Engineer: The target is TusC, a sulfurtransferase complex subunit from Pseudomonadota: MQRKKILFVFRRAPFDGNRPSELLDAAMMAAAFGQEVELAFLDDGVFLFSADPQTMKGQFDELGDSDIDHIWVERDSLVERRLTLPAGPLPLDLLDRSELTRIIAGADAVVSG

The starting minibinder is: MFISIKDFLLEMATEMIEEYIDLEKSIDDEDKEEKEEELEYMRDLLAKLAKALIRIIKSEENQ

Backbone model:
Amino acid sequence: MQRKKILFVFRRAPFDGNRPSELLDAAMMAAAFGQEVELAFLDDGVFLFSADPQTMKGQFDELGDSDIDHIWVERDSLVERRLTLPAGPLPLDLLDRSELTRIIAGADAVVSG
Amino acid sequence: MFISIKDFLLEMATEMIEEYIDLEKSIDDEDKEEKEEELEYMRDLLAKLAKALIRIIKSEENQ
């Protein structure tokens, strides 16, 4: 079996429906199946770190136990929304827009909700 | 390549089923217990994937 590098891109806040929760489930399942999984949070997706615990927090707790290779957060998206990264156990890495473009170009598949 | 979450899950389900079948065919007496445990893990993962697909399909029917 050939591993694929799959990037899951979170661009929408949770109030836009169930797409972020569905996307996170898909990412964790792909990681459980042995794929190289990375996550990127940008635009309104950065509000997911502030989401209601019932909406996303249970899944973020599971995310910490998942075999996810990287979790990227676009710096400008946080700055524009006057947000900072939350303190916590998740290994979140800040990146610039140009670095995000390179991450996207390097992925075998890009999945977005 | 950009793909939808539904198409991604369908593709992954296909790959998981193919791998499951290949693993099942490869069982012999020396590794039976280990491979049966892996098959059970894959069945559980397939069940989770099927439930996620069903939720997405039902969500689209309501739009």
């Amino acid at each position: 079996m050939q591993r694929k590098k799959i990037l899951f891109v979170f661009r929408r806040a949770p109030f836009d429906g169930n797409r972020p929760s569905e996307l996170l489930d898909a990412a964790m399942m792909a990681a459980a199946f042995g794929q190289e999984v990375e996550l990127a949070f940008l635009d309104d997706g950065v509000f997911l770190f502030s989401a209601d615990p019932q909406t996303m927090k249970g899944q973020f707790d599971e995310l910490g136990d998942s075999d996810i290779d990287h979790i990227w957060v676009e710096r400008d998206s946080l700055v524009e929304r006057r947000l900072t990264l939350p303190a916590g156990p998740l290994p979140l890495d800040l990146l610039d827009r140009s670095e995000l473009t390179r991450i996207i170009a390097g992925a075998d598949a890009v999945v977005s909700g | 390549m950009f793909i939808s979450i539904k198409d991604f899950l369908l593709e992954m389900a296909t790959e998981m089923i193919e791998e499951y079948i290949d693993l099942e065919k490869s069982i012999d007496d020396e590794d039976k217990e280990e491979k049966e445990e892996e098959l059970e893990y894959m069945r559980d993962l397939l069940a989770k994937l099927a439930k996620a697909l069903i939720r997405i399909i039902k969500s689209e029917e309501n739009q």

Where does it sit?

Analyst: Its short opening strand pairs with target Val110. Its two helices cover the target's helical stretch from Glu22 to Phe33, and the first also reaches strand residues Lys4, Ile6, Phe8 and Val111. All structures and outcomes here are computed, and none comes from an experiment.

Engineer: What does p.Ala52Tyr + p.Ile56Lys do in the binder's second helix?

Analyst: Predicted binding is weaker. Ala52 only grazes target Met29, whereas tyrosine reaches target Glu22. Lys56 replaces isoleucine's packing on Glu22 with a salt bridge, but sits near the target's positive Arg19. Repulsion or added bulk could be responsible, and the round cannot separate them.

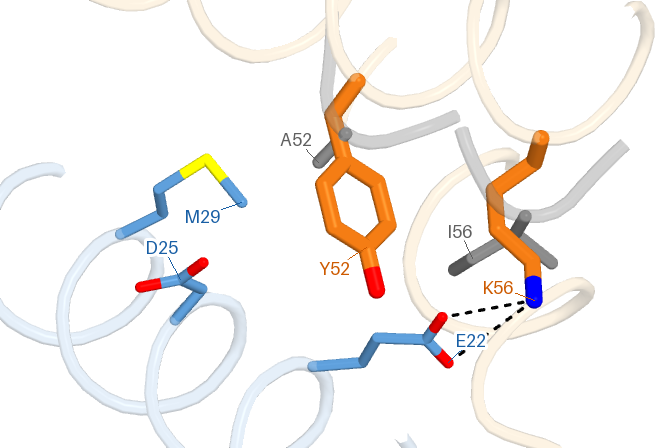
Substitutions p.Ala52Tyr + p.Ile56Lys by target Glu22, Asp25 and Met29, with old side chains gray, new ones orange and target residues blue. Throughout, dashed lines are the polar contacts of just the one model drawn; a bond that most other predictions lack is treated as absent in the text.

Engineer: And p.Phe8Ile, in the first helix?

Analyst: It is expected to reduce affinity. The binder's ring touches target Ile6, Phe8, Ala30 and Val111, while isoleucine keeps only Ile6 and Val111. The smaller side chain probably underfills this hydrophobic pocket.

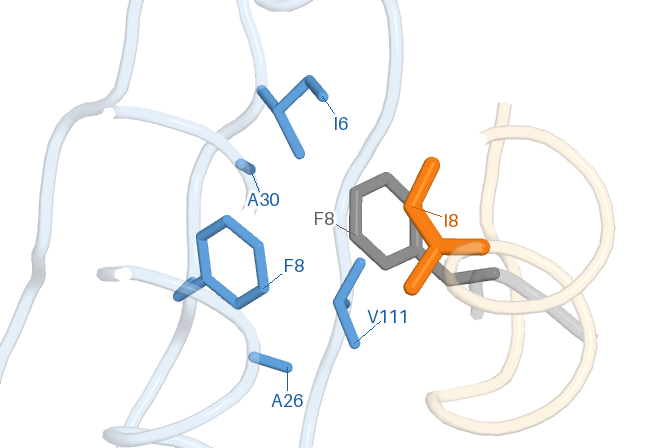
Substitution p.Phe8Ile with target Ile6, Phe8, Ala26, Ala30 and Val111.

Engineer: How about p.Ser59Arg, late in the second helix?

Analyst: Predicted binding is stronger, and this becomes the current lead. Serine hardly reaches target Arg19; arginine packs against it and forms a salt bridge with target Glu22. Those gains apparently outweigh both the nearby like charge and the loss of binder Arg55's bridge to target Asp25.

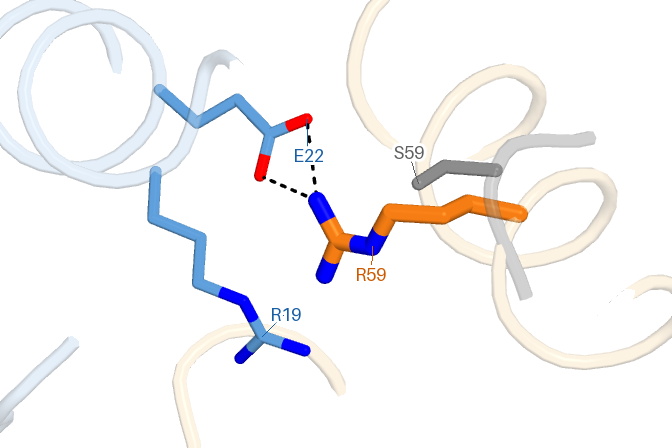
Substitution p.Ser59Arg beside target Arg19 and Glu22.

Engineer: What follows from p.Glu19Tyr, in the first helix?

Analyst: This substitution is expected to enhance affinity, so it joins Arg59 in the current lead. Glutamate lies against target Met1 and Phe33. Tyrosine keeps the Phe33 contact, and binder Met42 now meets that ring too. An aromatic neighbour plausibly suits Phe33 better than a charged one.

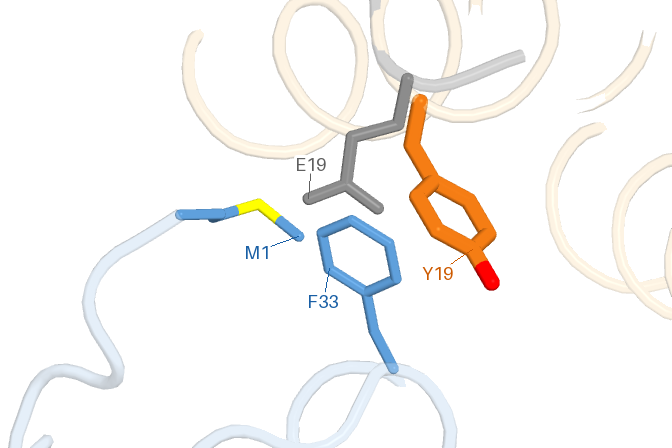
Substitution p.Glu19Tyr near target Met1 and Phe33.

Engineer: Then what about p.Met42Leu, in the second helix?

Analyst: Predicted binding is about the same, and Met42 stays. Either side chain rests on target Phe33, suggesting that both supply enough nonpolar surface.

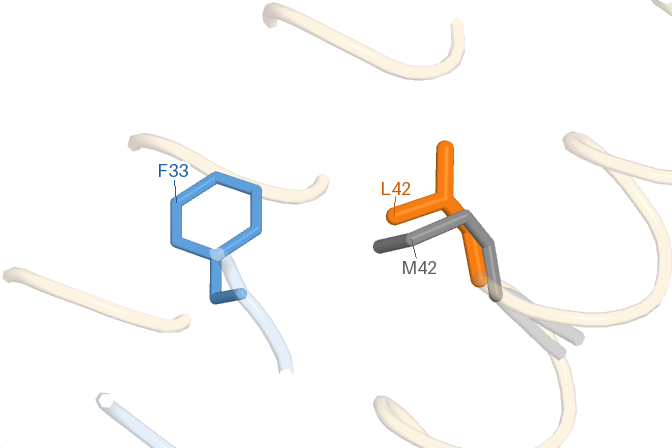
Substitution p.Met42Leu next to target Phe33.

Engineer: And p.Leu45Lys, a turn further along?

Analyst: Predicted binding is far weaker. Leucine nestles among target Met29, Ala32 and Phe33, where lysine holds no lasting contact. Binder Met12 and Glu15 also leave Phe33, and binder Tyr41 loses its hydrogen bond to the Ala32 backbone. A charge seems poorly suited to this greasy patch.

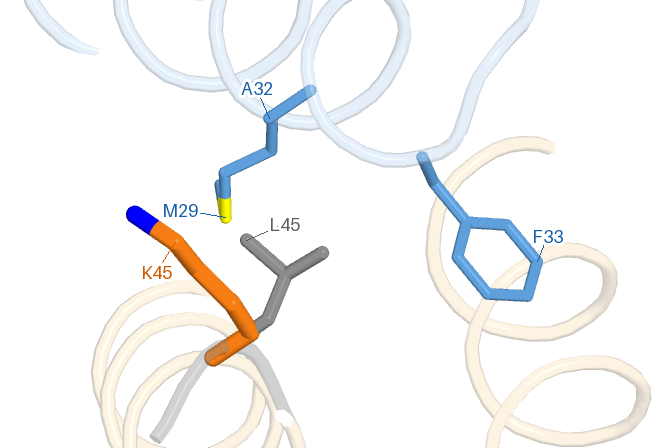
Substitution p.Leu45Lys with target Met29, Ala32 and Phe33.

Engineer: What does p.Glu15Asp do in the first helix?

Analyst: Expected affinity is essentially unchanged, so Glu15 remains. Both acids touch target Phe33. Aspartate also makes a salt bridge to target Lys4, as glutamate does in the starting design, without evident benefit.

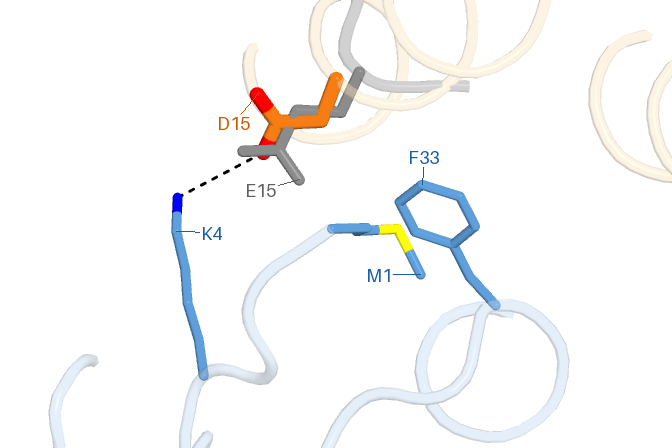
Substitution p.Glu15Asp with target Met1, Lys4 and Phe33.

Engineer: How does p.Leu45Thr fare?

Analyst: It is expected to reduce affinity sharply. Of leucine's partners, threonine only brushes target Met29, and binder Met12 and Glu15 again lose target Phe33. Threonine is uncharged, so the likely trouble is a side chain too short and polar to fill the space.

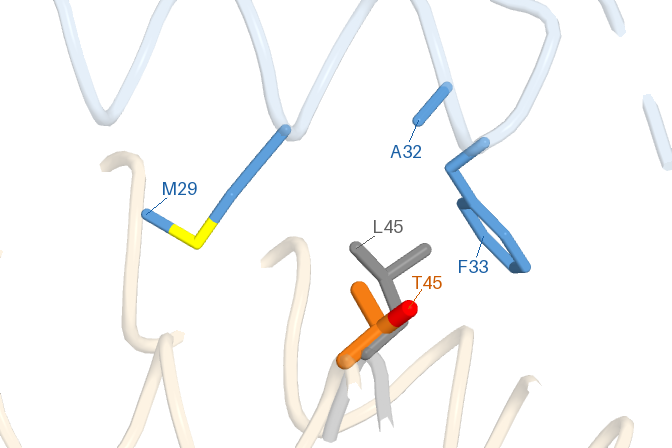
Substitution p.Leu45Thr facing target Met29, Ala32 and Phe33.

Engineer: What about p.Leu45Lys + p.Leu49Met, both in the second helix?

Analyst: The pair gives much weaker predicted binding. Methionine preserves Leu49's contact with target Met29. Lys45 now touches Met29 and forms a salt bridge with target Glu62, but misses target Ala32 and Phe33. Lysine alone already carries a large penalty, and methionine does not rescue it.

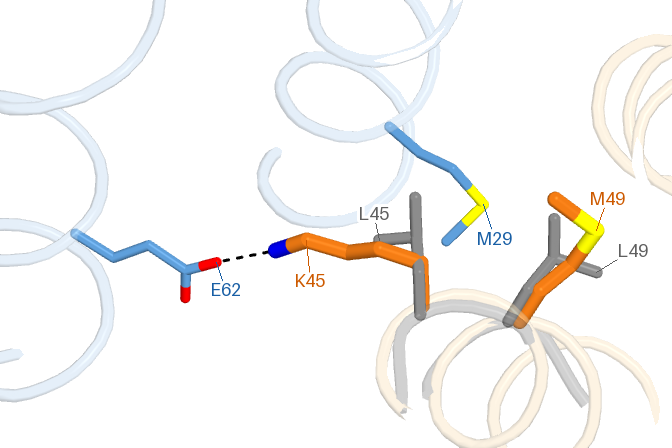
Substitutions p.Leu45Lys + p.Leu49Met near target Met29 and Glu62, with the old binder overlaid on the new pose.

Engineer: And p.Met12Glu, in the first helix?

Analyst: Predicted binding holds roughly steady, and Met12 is retained. Methionine packs against target Met29, Ala30 and Phe33. Glutamate instead contacts and hydrogen-bonds to target Gln35, which binder Glu15 also engages. The new polar contacts may offset the lost packing.

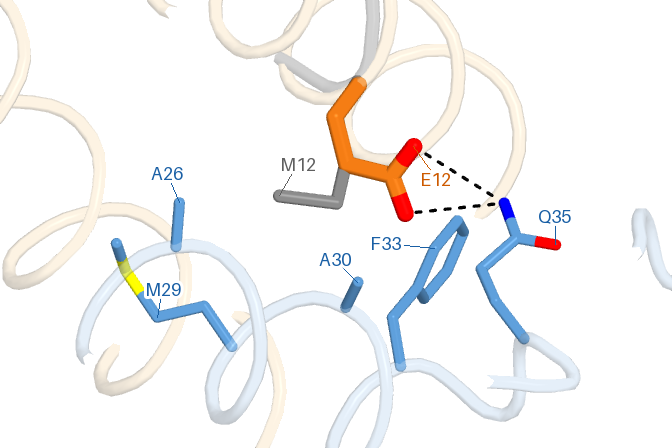
Substitution p.Met12Glu among target Ala26, Met29, Ala30, Phe33 and Gln35.

Engineer: What happens with p.Tyr41Phe + p.Ile56Tyr, in the second helix?

Analyst: Together they are expected to reduce affinity. Phe41 lies against target Ala32 but lacks the hydroxyl that bonds to its backbone. Tyr56 gives up isoleucine's contact with target Glu22 and finds no stable replacement. Either loss could matter.

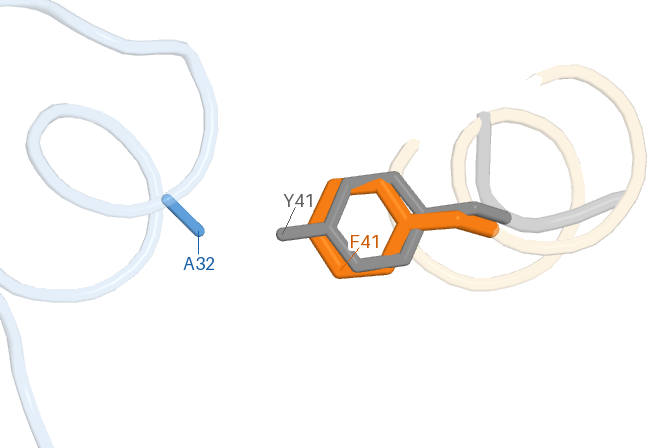
Substitution p.Tyr41Phe beside target Ala32.

Engineer: How about p.Leu45Phe?

Analyst: Predicted binding is much weaker. The ring keeps target Met29 and Ala32 but loses Phe33. Binder Tyr41's hydrogen bond goes too, as does binder Leu49's contact with Met29. Hydrophobicity alone appears insufficient, perhaps because a bulky, flat ring displaces its neighbours.

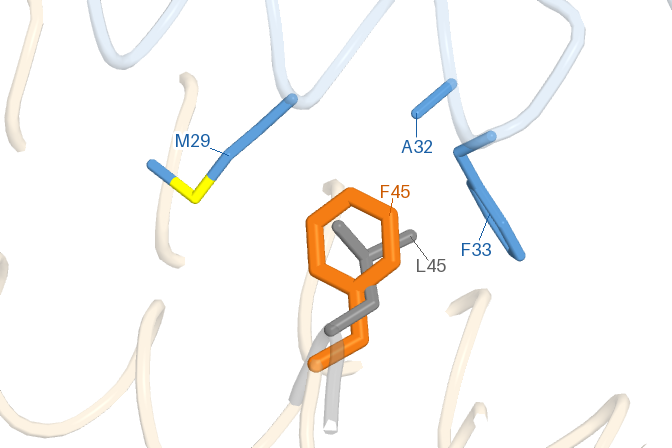
Substitution p.Leu45Phe with target Met29, Ala32 and Phe33.

Engineer: And p.Leu45Gln?

Analyst: A large reduction in affinity is expected. Glutamine only skims target Met29 and Ala32 and misses Phe33, while binder Tyr41 loses its hydrogen bond. Although near leucine in size, it probably brings too polar a tip to this surface.

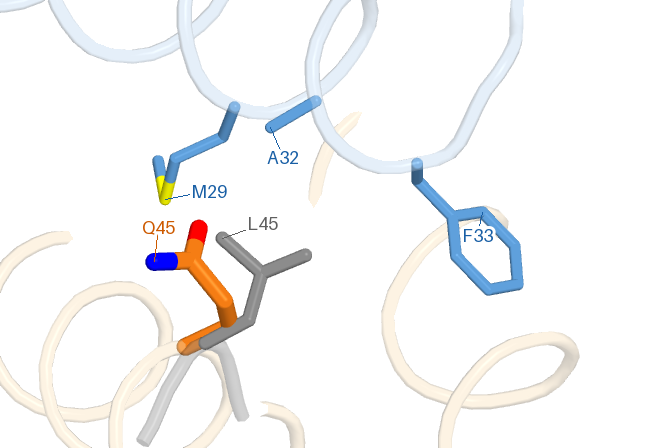
Substitution p.Leu45Gln by target Met29, Ala32 and Phe33.

Engineer: What does p.Met1Lys do on the binder's strand?

Analyst: It leaves predicted binding about where it is, and the current lead stands. Both residues hydrogen-bond to target Val110 from backbone to backbone, which plausibly makes the side chain unimportant.

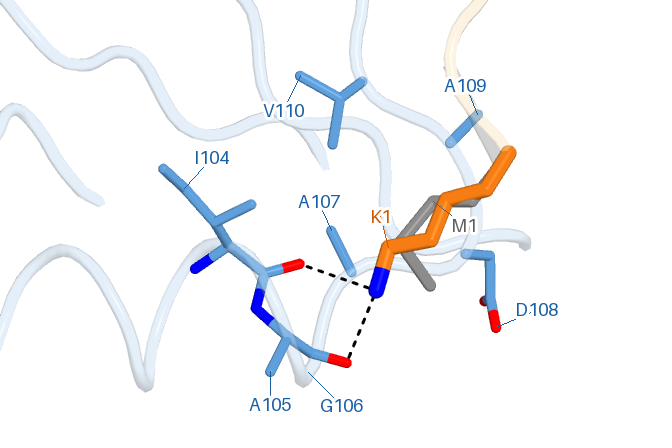
Substitution p.Met1Lys alongside target Ile104 through Val110.

Engineer: What about p.Leu45Asp?

Analyst: Predicted binding is far weaker. Aspartate keeps none of leucine's contacts, binder Met12 and Met42 lose target Phe33, and binder Tyr41's hydrogen bond disappears. With neither charge tolerated, the position seems to need leucine's shape and nonpolar character together.

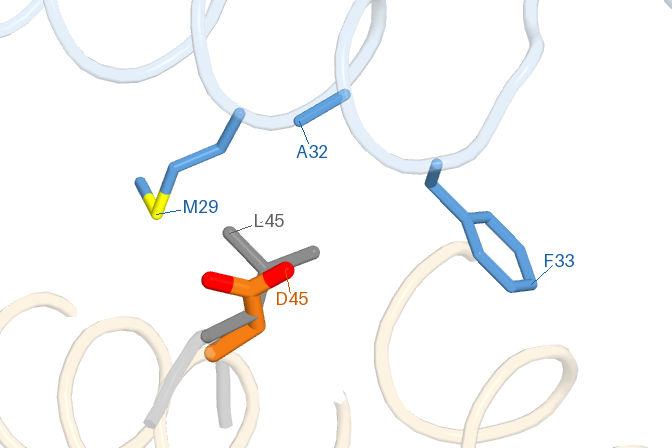
Substitution p.Leu45Asp opposite target Met29, Ala32 and Phe33.

Engineer: And p.Ile3Tyr + p.Ile5Thr, on the strand and first helix?

Analyst: They are expected to enhance affinity, and both enter the current lead. Position 3 keeps its backbone bond to target Val110, adds another to Ser112, and as tyrosine packs against Ala109 and Val111. Binder Phe2 gains target Ile104. Thr5 retains target Glu22 but drops isoleucine's contacts with Leu23 and Ala26. Fuller strand pairing may explain the gain, though neither substitution appears alone.

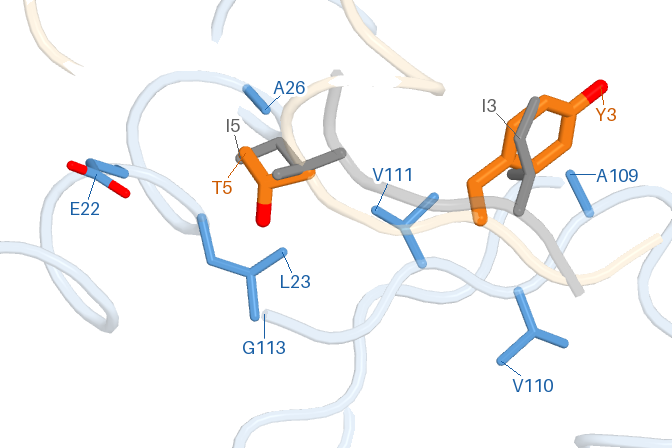
Substitutions p.Ile3Tyr + p.Ile5Thr with target Glu22, Leu23, Ala26, Ala109, Val110 and Val111.

Engineer: Which design is best overall?

Analyst: The one carrying p.Ile3Tyr + p.Ile5Thr + p.Glu19Tyr + p.Ser59Arg. Its predicted binding is far stronger than the starting design's, and its interface is modelled with confidence. Its sequence is: MFYSTKDFLLEMATEMIEYYIDLEKSIDDEDKEEKEEELEYMRDLLAKLAKALIRIIKREENQ

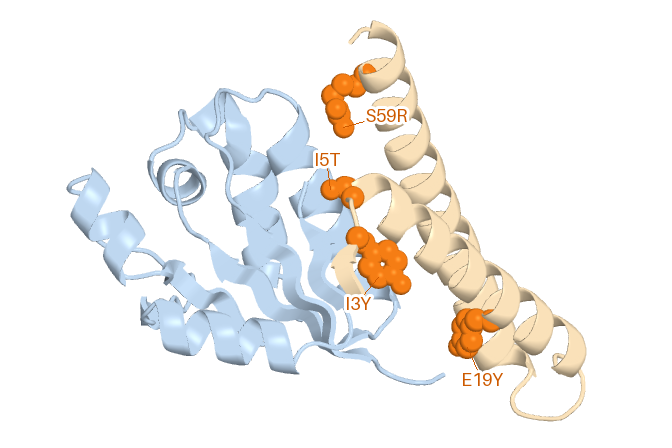
The final complex, with the target pale blue, the binder pale orange and side chains that differ from the start as orange spheres.

Engineer: So what does this target want from a binder?

Analyst: The predictions favor leucine at binder position 45 against target Met29, Ala32 and Phe33, with Tyr19 and a nonpolar residue at 42 also covering Phe33. They favor binder Phe8 in the pocket by target Ile6 and Val111, and Arg59 reaching target Glu22. The binder's strand does well paired along target Val110 and Ser112, with Tyr3 accompanied by Thr5.

Binder positions 1, 12, 15 and 42 tolerate the alternatives tried. Tyr41 and Ile56 are sensible to keep, though the evidence comes only from paired substitutions. The predictions argue against shrinking binder Phe8 and, most strongly, against a charged, polar or bulky aromatic residue in place of Leu45.